# Side-chain replacements in a minibinder against a DUF2262 protein

The target was a bacterial DUF2262 domain-containing protein.

Target sequence: MGKVMKVFKTLINELFGTKREYKVEGLGIFTCKVCDWWRDKCYLWSGAVQLPFYSVETLVLIEGDASAPFSRQLLELQVLLQNWVPMTEQLDSMLSSKSQQKYKEKIYGSWQDEFYPYTIVPAVLYSDSWEIVFYRNSGVNYNFTVFWKDNRVQDLRLGGF

Starting minibinder sequence: QRPVLVLLDAGDDEEKSAEIAAILREATIEEVQARGITDPAVAEIIFAELMVYLRLVKRKLSQ

In silico complex, binder last:
Amino acid sequence: MGKVMKVFKTLINELFGTKREYKVEGLGIFTCKVCDWWRDKCYLWSGAVQLPFYSVETLVLIEGDASAPFSRQLLELQVLLQNWVPMTEQLDSMLSSKSQQKYKEKIYGSWQDEFYPYTIVPAVLYSDSWEIVFYRNSGVNYNFTVFWKDNRVQDLRLGGF
Amino acid sequence: QRPVLVLLDAGDDEEKSAEIAAILREATIEEVQARGITDPAVAEIIFAELMVYLRLVKRKLSQ
């Protein structure tokens, strides 16, 4: 664990620095973070979006090059945001079923009162798949992750990171 | 590289991943405070970016 912490303290310092900004009309300013951690240079472009039903902005991280976020991922993000409410409607039954199966717990009524969107990330470079992580407000020890592709929820996974 | 692999293996275990995430959150808070920044929102942003990076690395290695 000591070596792990030293590596992550170095990474935290790298993520703390802002390298470049890119203004996205309608979405605000994205800032570039450079992560040269696993043999390939990775350019993460960090932004924030306001989502329906939540007062706190949600962090968005997307891939890009040194100059800008990838334009295809920006367009897909805009489509995801336009379809946010329909996506959350798909989650109603899926979350109740998965939670009951795994934890023997029913989430009644307003799961959006118990969970908030924490991050929105493309799943893979050059894919049209997205990862949306939700954290729970109440301190119950699980989160869930939504995989979104082709305007549909493809999978919902409880726990992990 | 080897410490990253240990964390990636733990990420599939809910209890271990929660423990590691808590440790990383505290480490992020400490590093942000060491820079004289007391706004907890800054620490949360950096922590969220760190967690995304870990998941991206894990996913890339699984290809």

Every structure and binding outcome described here was predicted by computation, and none was measured.

## Lys60 to Arg

Replacing binder Lys60 with Arg, in helix 3, left predicted binding about the same. Lysine had formed a salt bridge with target Asp40, whereas arginine only grazed target Trp38, Leu125 and Tyr126. The bridge therefore seemed dispensable, and the starting design remained the current lead.

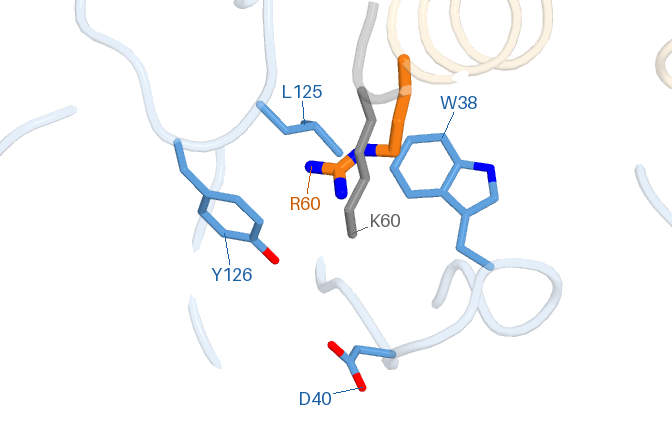
Lys60 to Arg, with the old side chain in gray, the new in orange, and target Trp38, Asp40, Leu125 and Tyr126 in blue. Throughout, dashed lines are the polar contacts of just the one model drawn; the text counts only contacts that most of the models share.

## Leu61 to Arg

Binder Leu61 to Arg was expected to have little effect on affinity. Leucine had rested against target Trp38, while arginine found no lasting partner, suggesting that this packing at the end of helix 3 contributed little. The replacement was not kept.

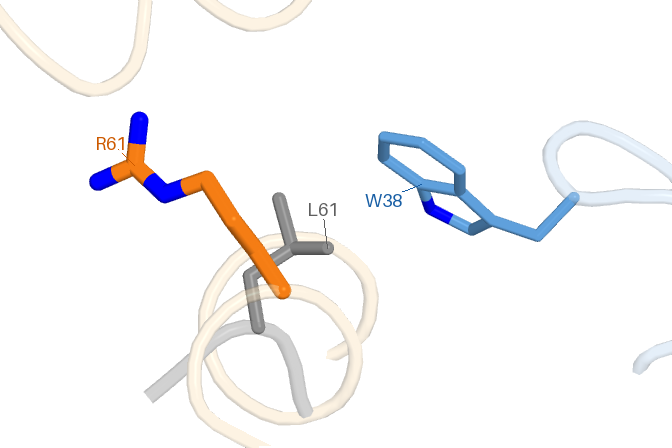
Binder Leu61 to Arg beside target Trp38.

## Ile45 to Leu

Predicted binding was essentially unchanged by Ile45 to Leu in binder helix 3. Leucine packed against target Leu59, which isoleucine had only brushed, but the closer hydrophobic contact brought no evident benefit. The current lead kept isoleucine.

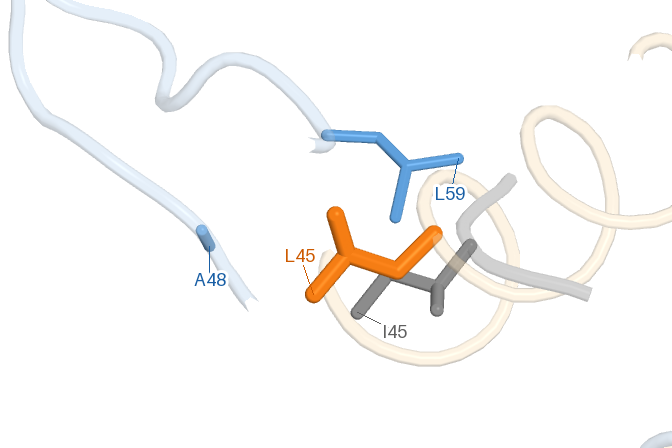
Ile45 to Leu near target Ala48 and Leu59.

## Arg25 to Ile and Thr28 to Tyr

A mutant combining Arg25 to Ile and Thr28 to Tyr in binder helix 2 had far weaker predicted binding. Arg25 had made only glancing contact with target Tyr118 and Tyr135, and Thr28 with target Ile12. These marginal contacts did not explain the loss, and the mutant could not be placed reliably on the target.

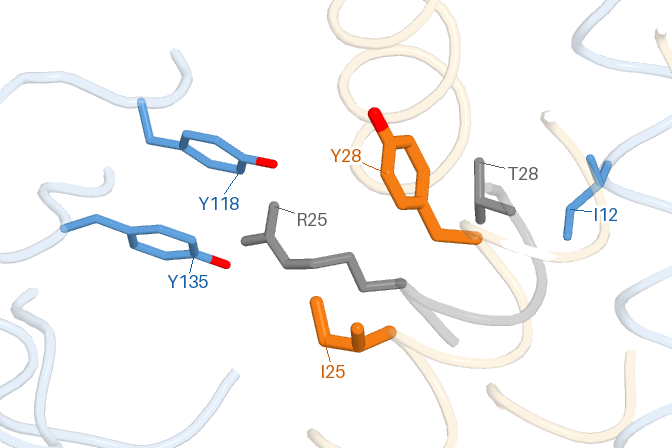
Arg25 to Ile and Thr28 to Tyr, overlaid on the earlier pose, with target Ile12, Tyr118 and Tyr135.

## Arg59 to Tyr

Arg59 to Tyr, in binder helix 3, was expected to reduce affinity greatly. Arginine had formed a salt bridge with target Glu131, hydrogen-bonded to the backbone of target Ala123 and lain against target Val124. The mutant gave no dependable binding geometry, plausibly because a neutral, rigid ring could not reproduce the charge pairing.

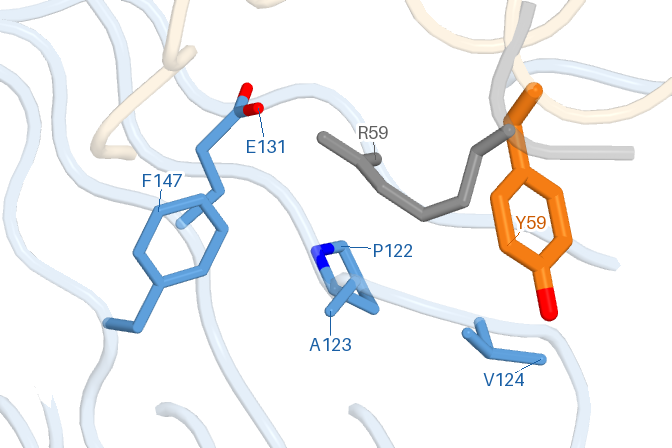
Arg59 to Tyr, superimposed on the earlier pose, near target Ala123, Val124 and Glu131.

## Glu49 to Val and Leu61 to Pro

Together, Glu49 to Val and Leu61 to Pro in binder helix 3 weakened predicted binding. Glu49 had paired with target Lys33 and hydrogen-bonded to target Ser46, neither of which a valine side chain could do. Proline may also have disturbed the helix end beside target Trp38. The mutant's placement was uncertain, and the two effects could not be separated.

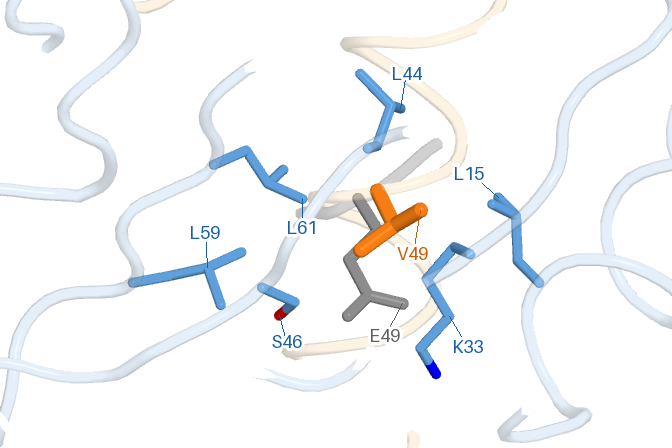
Glu49 to Val, overlaid on the earlier pose, with target Leu15, Lys33 and Ser46.

## Tyr53 to Trp

With Tyr53 to Trp in binder helix 3, predicted affinity held about level. Tyrosine had contacted target Leu11, Cys35 and Trp37. The larger indole kept the latter two and reached target Glu14, Leu15 and Leu44. The site appeared to accept either aromatic ring, and tyrosine stayed.

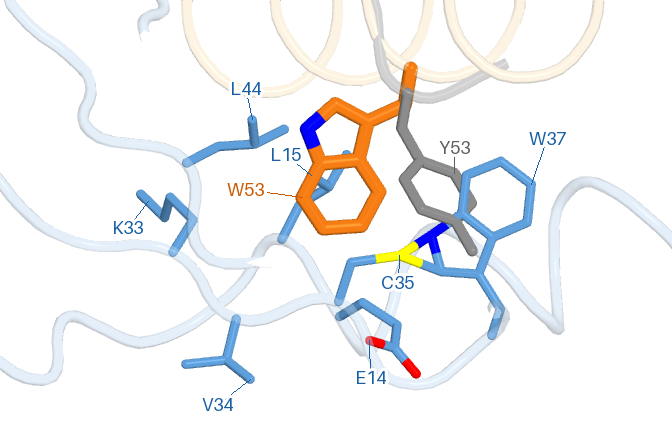
Tyr53 to Trp among target Glu14, Leu15, Cys35, Trp37 and Leu44.

## Leu50 to Pro

Predicted binding was much weaker after binder Leu50 to Pro. Leucine had packed against target Phe8 and Leu11 from the middle of helix 3, and the mutant yielded no trustworthy complex. Proline lacks the amide hydrogen needed for helical hydrogen bonding, so it probably distorted the helix as well as removing hydrophobic contact.

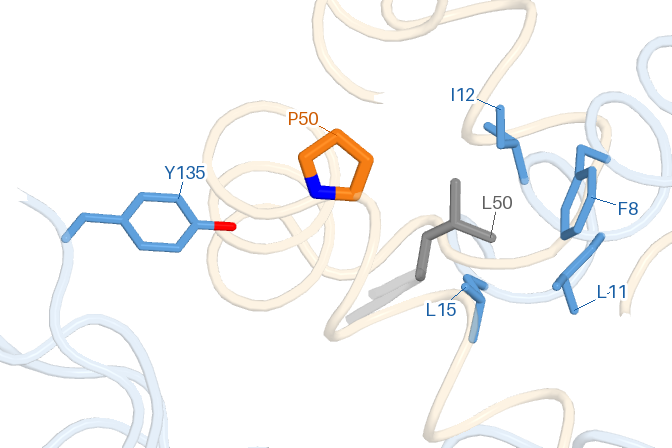
Leu50 to Pro, placed on the earlier pose, near target Phe8, Leu11 and Leu15.

## Arg35 to Tyr and Leu54 to Met

The binder replacements Arg35 to Tyr and Leu54 to Met were jointly expected to reduce affinity. Arg35, in helix 2, had hydrogen-bonded to target Asn13 and lain against target Phe16, while Leu54, in helix 3, had touched target Phe161. Disturbing either site could have been responsible, and the mutant's own contacts could not be assigned reliably.

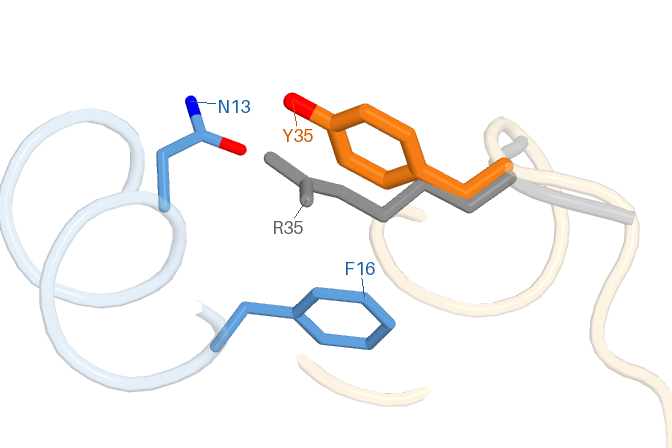
Arg35 to Tyr, superimposed on the earlier pose, beside target Asn13 and Phe16.

## Ile45 to Arg

Binder Ile45 to Arg was expected to enhance affinity, and this mutant became the current lead. Where isoleucine had skimmed target Leu59, arginine hydrogen-bonded to both the side chain and backbone of target Ser46 and packed against target Gly47. Since leucine had made no difference here, the benefit probably came from reaching this strand with hydrogen-bond donors.

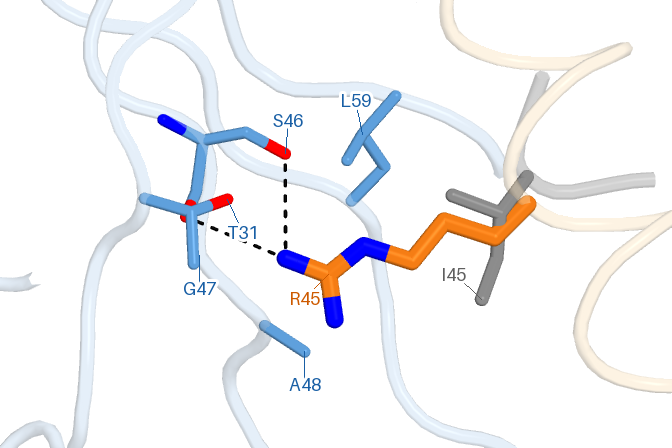
Ile45 to Arg with target Ser46, Gly47 and Leu59.

## Glu49 to Tyr

Changing binder Glu49 to Tyr gave weaker predicted binding than the current lead. Glutamate had engaged target Lys33 and Ser46 while packing against target Leu15 and Leu59. No reliable arrangement emerged for the mutant, but this single replacement suggested that the carboxylate suited the site better than a neutral ring.

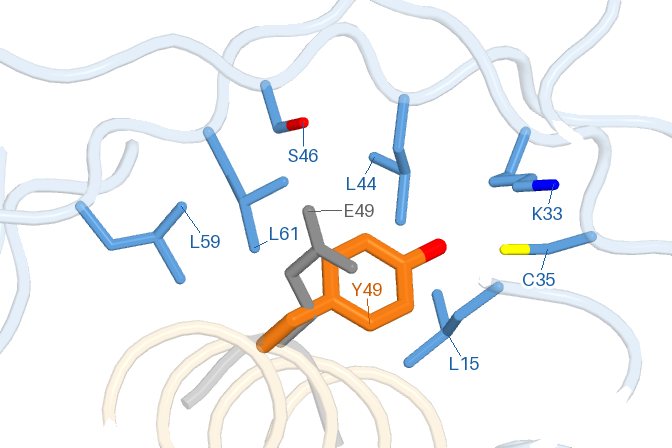
Glu49 to Tyr near target Leu15, Lys33, Ser46 and Leu59.

## Glu14 to Tyr and Glu49 to Trp

Predicted affinity fell when binder Glu14 to Tyr was combined with Glu49 to Trp. In helix 2, Tyr14 contacted target Tyr103 and Tyr142 but lacked glutamate's salt bridge to target Lys102 and hydrogen bond to Tyr103. Trp49 lay against target Leu15, Lys33 and Leu61 without the former polar bonds, and binder Arg45 lost its hydrogen bonds to target Ser46. Aromatic packing apparently failed to compensate, although neither replacement could be singled out.

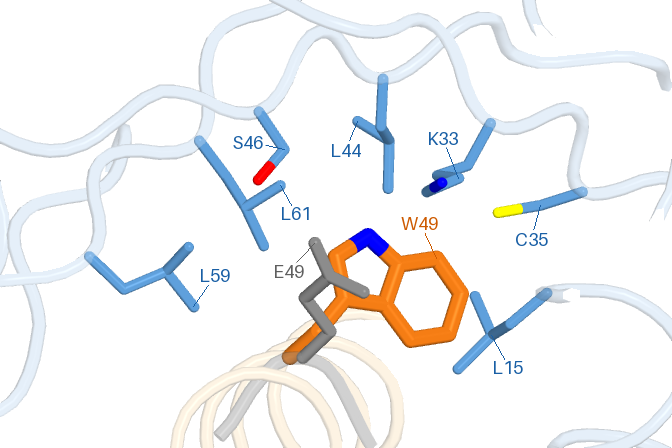
Glu49 to Trp with target Leu15, Lys33, Ser46 and Leu61.

## Arg2 to Asp and Glu14 to Asp

The mutant carrying binder Arg2 to Asp and Glu14 to Asp had stronger predicted binding, and both replacements joined Arg45 in the current lead. Asp14 preserved the bonds to target Lys102 and Tyr103 and added a hydrogen bond to the backbone of target Gly160. Nearby, binder Gly11 gained a backbone hydrogen bond with target Phe161, so the shorter acid may have allowed a closer fit.

In the binder's N-terminal loop, Arg2 had grazed target Trp37, and Asp2 had no stable partner. Its charge reversal could still have mattered, so the gain belonged to the pair.

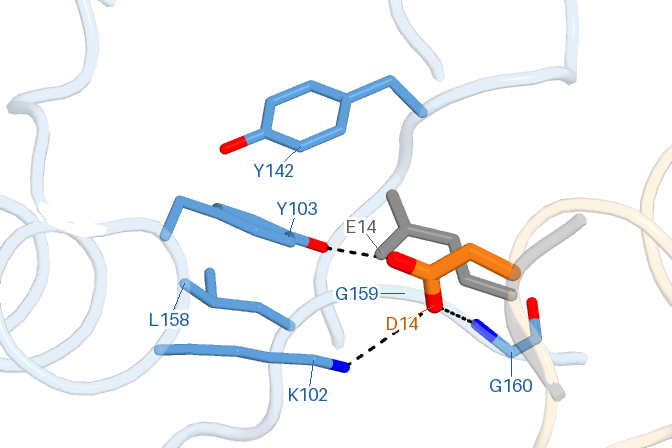
Binder Glu14 to Asp with target Lys102, Tyr103 and Gly160.

## Leu56 to Arg

Leu56 to Arg, in binder helix 3, strengthened predicted binding and was carried forward. Leucine had simply rested against target Leu125. Arginine formed a salt bridge with target Glu63, hydrogen-bonded to the backbone of target Pro122 and packed against target Leu44 and Val124. Its aliphatic stem and charged tip appeared to match this mixed nonpolar and acidic site.

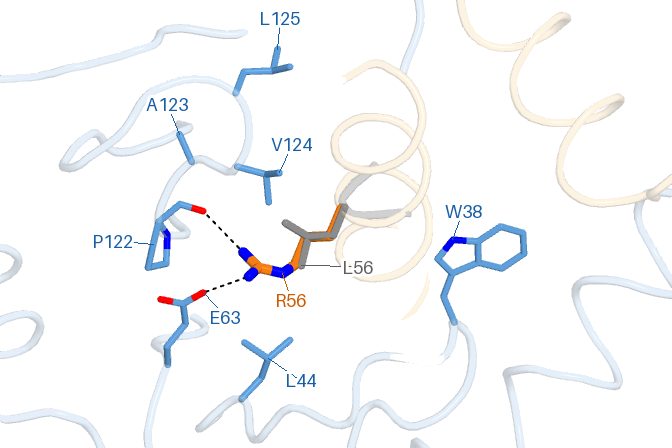
Leu56 to Arg among target Leu44, Glu63, Pro122, Val124 and Leu125.

## Tyr53 to Trp alongside Arg56

Made in the updated lead, binder Tyr53 to Trp was expected to leave affinity much as it was. Both rings contacted target Leu11, Leu15, Cys35 and Leu44. Tryptophan also reached target Lys33 and Leu61, and exchanged a hydrogen bond to the backbone of target Val34 for one to target Glu14. The trade seemed even, and tyrosine was retained.

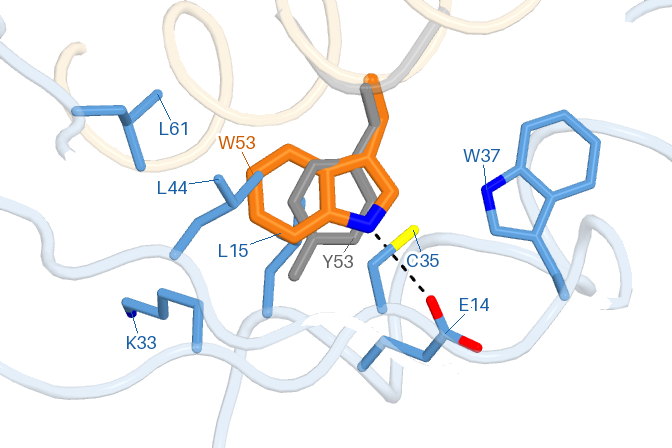
Tyr53 to Trp with target Glu14, Leu15, Lys33, Cys35, Leu44 and Leu61.

## Arg56 to Met

Binder Arg56 to Met was expected to reduce affinity. Methionine still touched target Leu44 but lost the salt bridge to target Glu63 and the hydrogen bond to target Pro122. With both leucine and methionine ranking below arginine, the polar tip was the likely source of its advantage.

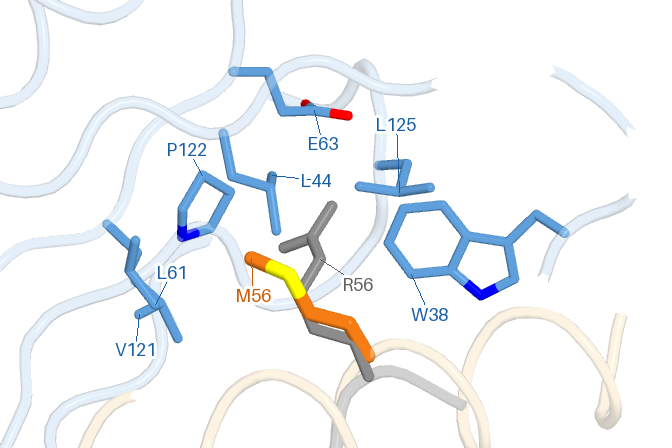
Arg56 to Met near target Leu44, Glu63 and Pro122.

## Arg35 to Met

Predicted binding became far weaker with binder Arg35 to Met. Methionine packed against target Asn13 and Phe16 but no longer hydrogen-bonded to Asn13. Contacts with Lys3, Val4 and Val7 along the same target helix also disappeared, suggesting that arginine had helped hold that helix against the binder.

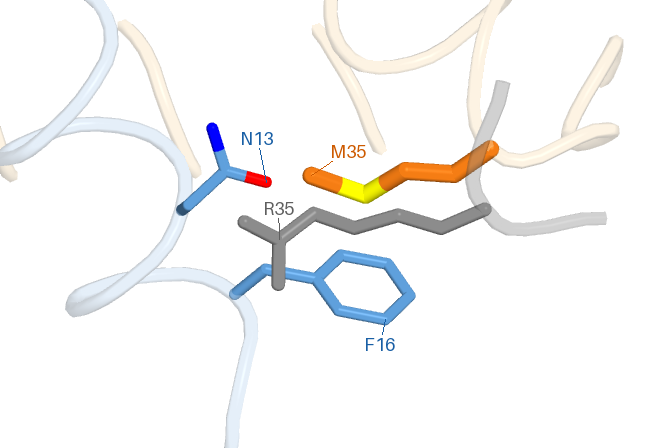
Arg35 to Met beside target Asn13 and Phe16.

## Asp14 to His and Arg35 to Leu

Pairing binder Asp14 to His with Arg35 to Leu was expected to reduce affinity sharply. The first removed the negative charge facing target Lys102, and the second removed the hydrogen-bond donor for target Asn13. The complex could not be modelled with confidence. Given the methionine result, losing Arg35 might have sufficed, leaving histidine's share unknown.

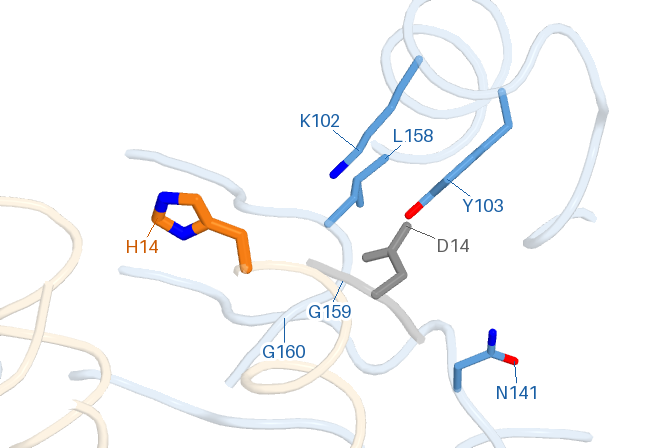
Asp14 to His, overlaid on the earlier pose, with target Lys102, Tyr103 and Gly160.

## Val52 to Thr

Val52 to Thr, in binder helix 3, made predicted binding much weaker. Valine had sat against target Leu61, Thr119 and Val121, and threonine kept only the Leu61 and Val121 contacts. Binder helix 1 also lost packing against target Lys3, Val7 and Trp37. Because the two side chains are similar in shape, the likely cost was burying a hydroxyl against a largely nonpolar surface.

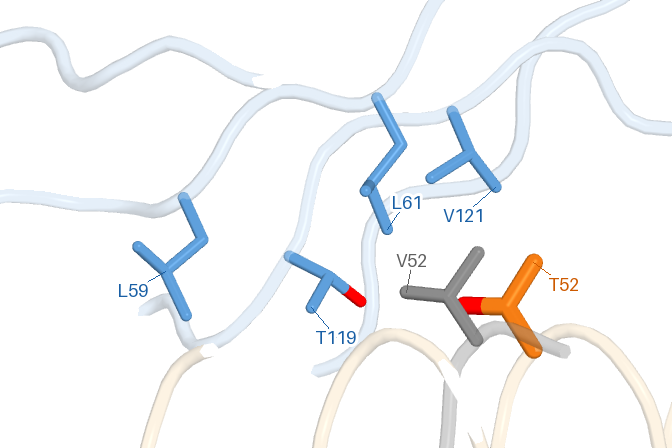
Val52 to Thr against target Leu59, Leu61, Thr119 and Val121.

## The resulting design and the target's preferences

The best design carried Arg2 to Asp, Glu14 to Asp, Ile45 to Arg and Leu56 to Arg, and its predicted binding was far stronger than that of the start.

Final sequence: QDPVLVLLDAGDDDEKSAEIAAILREATIEEVQARGITDPAVAERIFAELMVYLRRVKRKLSQ

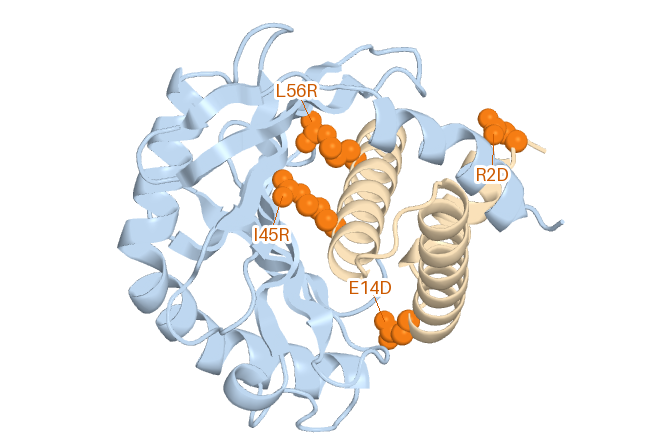
The final complex, with the target pale blue, the binder pale orange and side chains that differ from the start as orange spheres.

The predictions favored a nonpolar center on binder helix 3, with Leu50 against the target's N-terminal helix, Val52 against its strands, and either tyrosine or tryptophan at position 53.

Around that center, they favored charged side chains with specific partners. Binder arginines at positions 35, 45, 56 and 59 met target Asn13, Ser46, Glu63 and Glu131, respectively. Binder Glu49 paired with target Lys33, and an acid at binder position 14 paired with target Lys102, although aspartate there was tested only together with Asp2. Binder positions 60 and 61 tolerated arginine without benefit.

The predictions disfavored proline within helix 3, a hydroxyl at binder position 52, and the exchange of these polar anchors for aromatic or aliphatic side chains, even where the new group still packed against the target.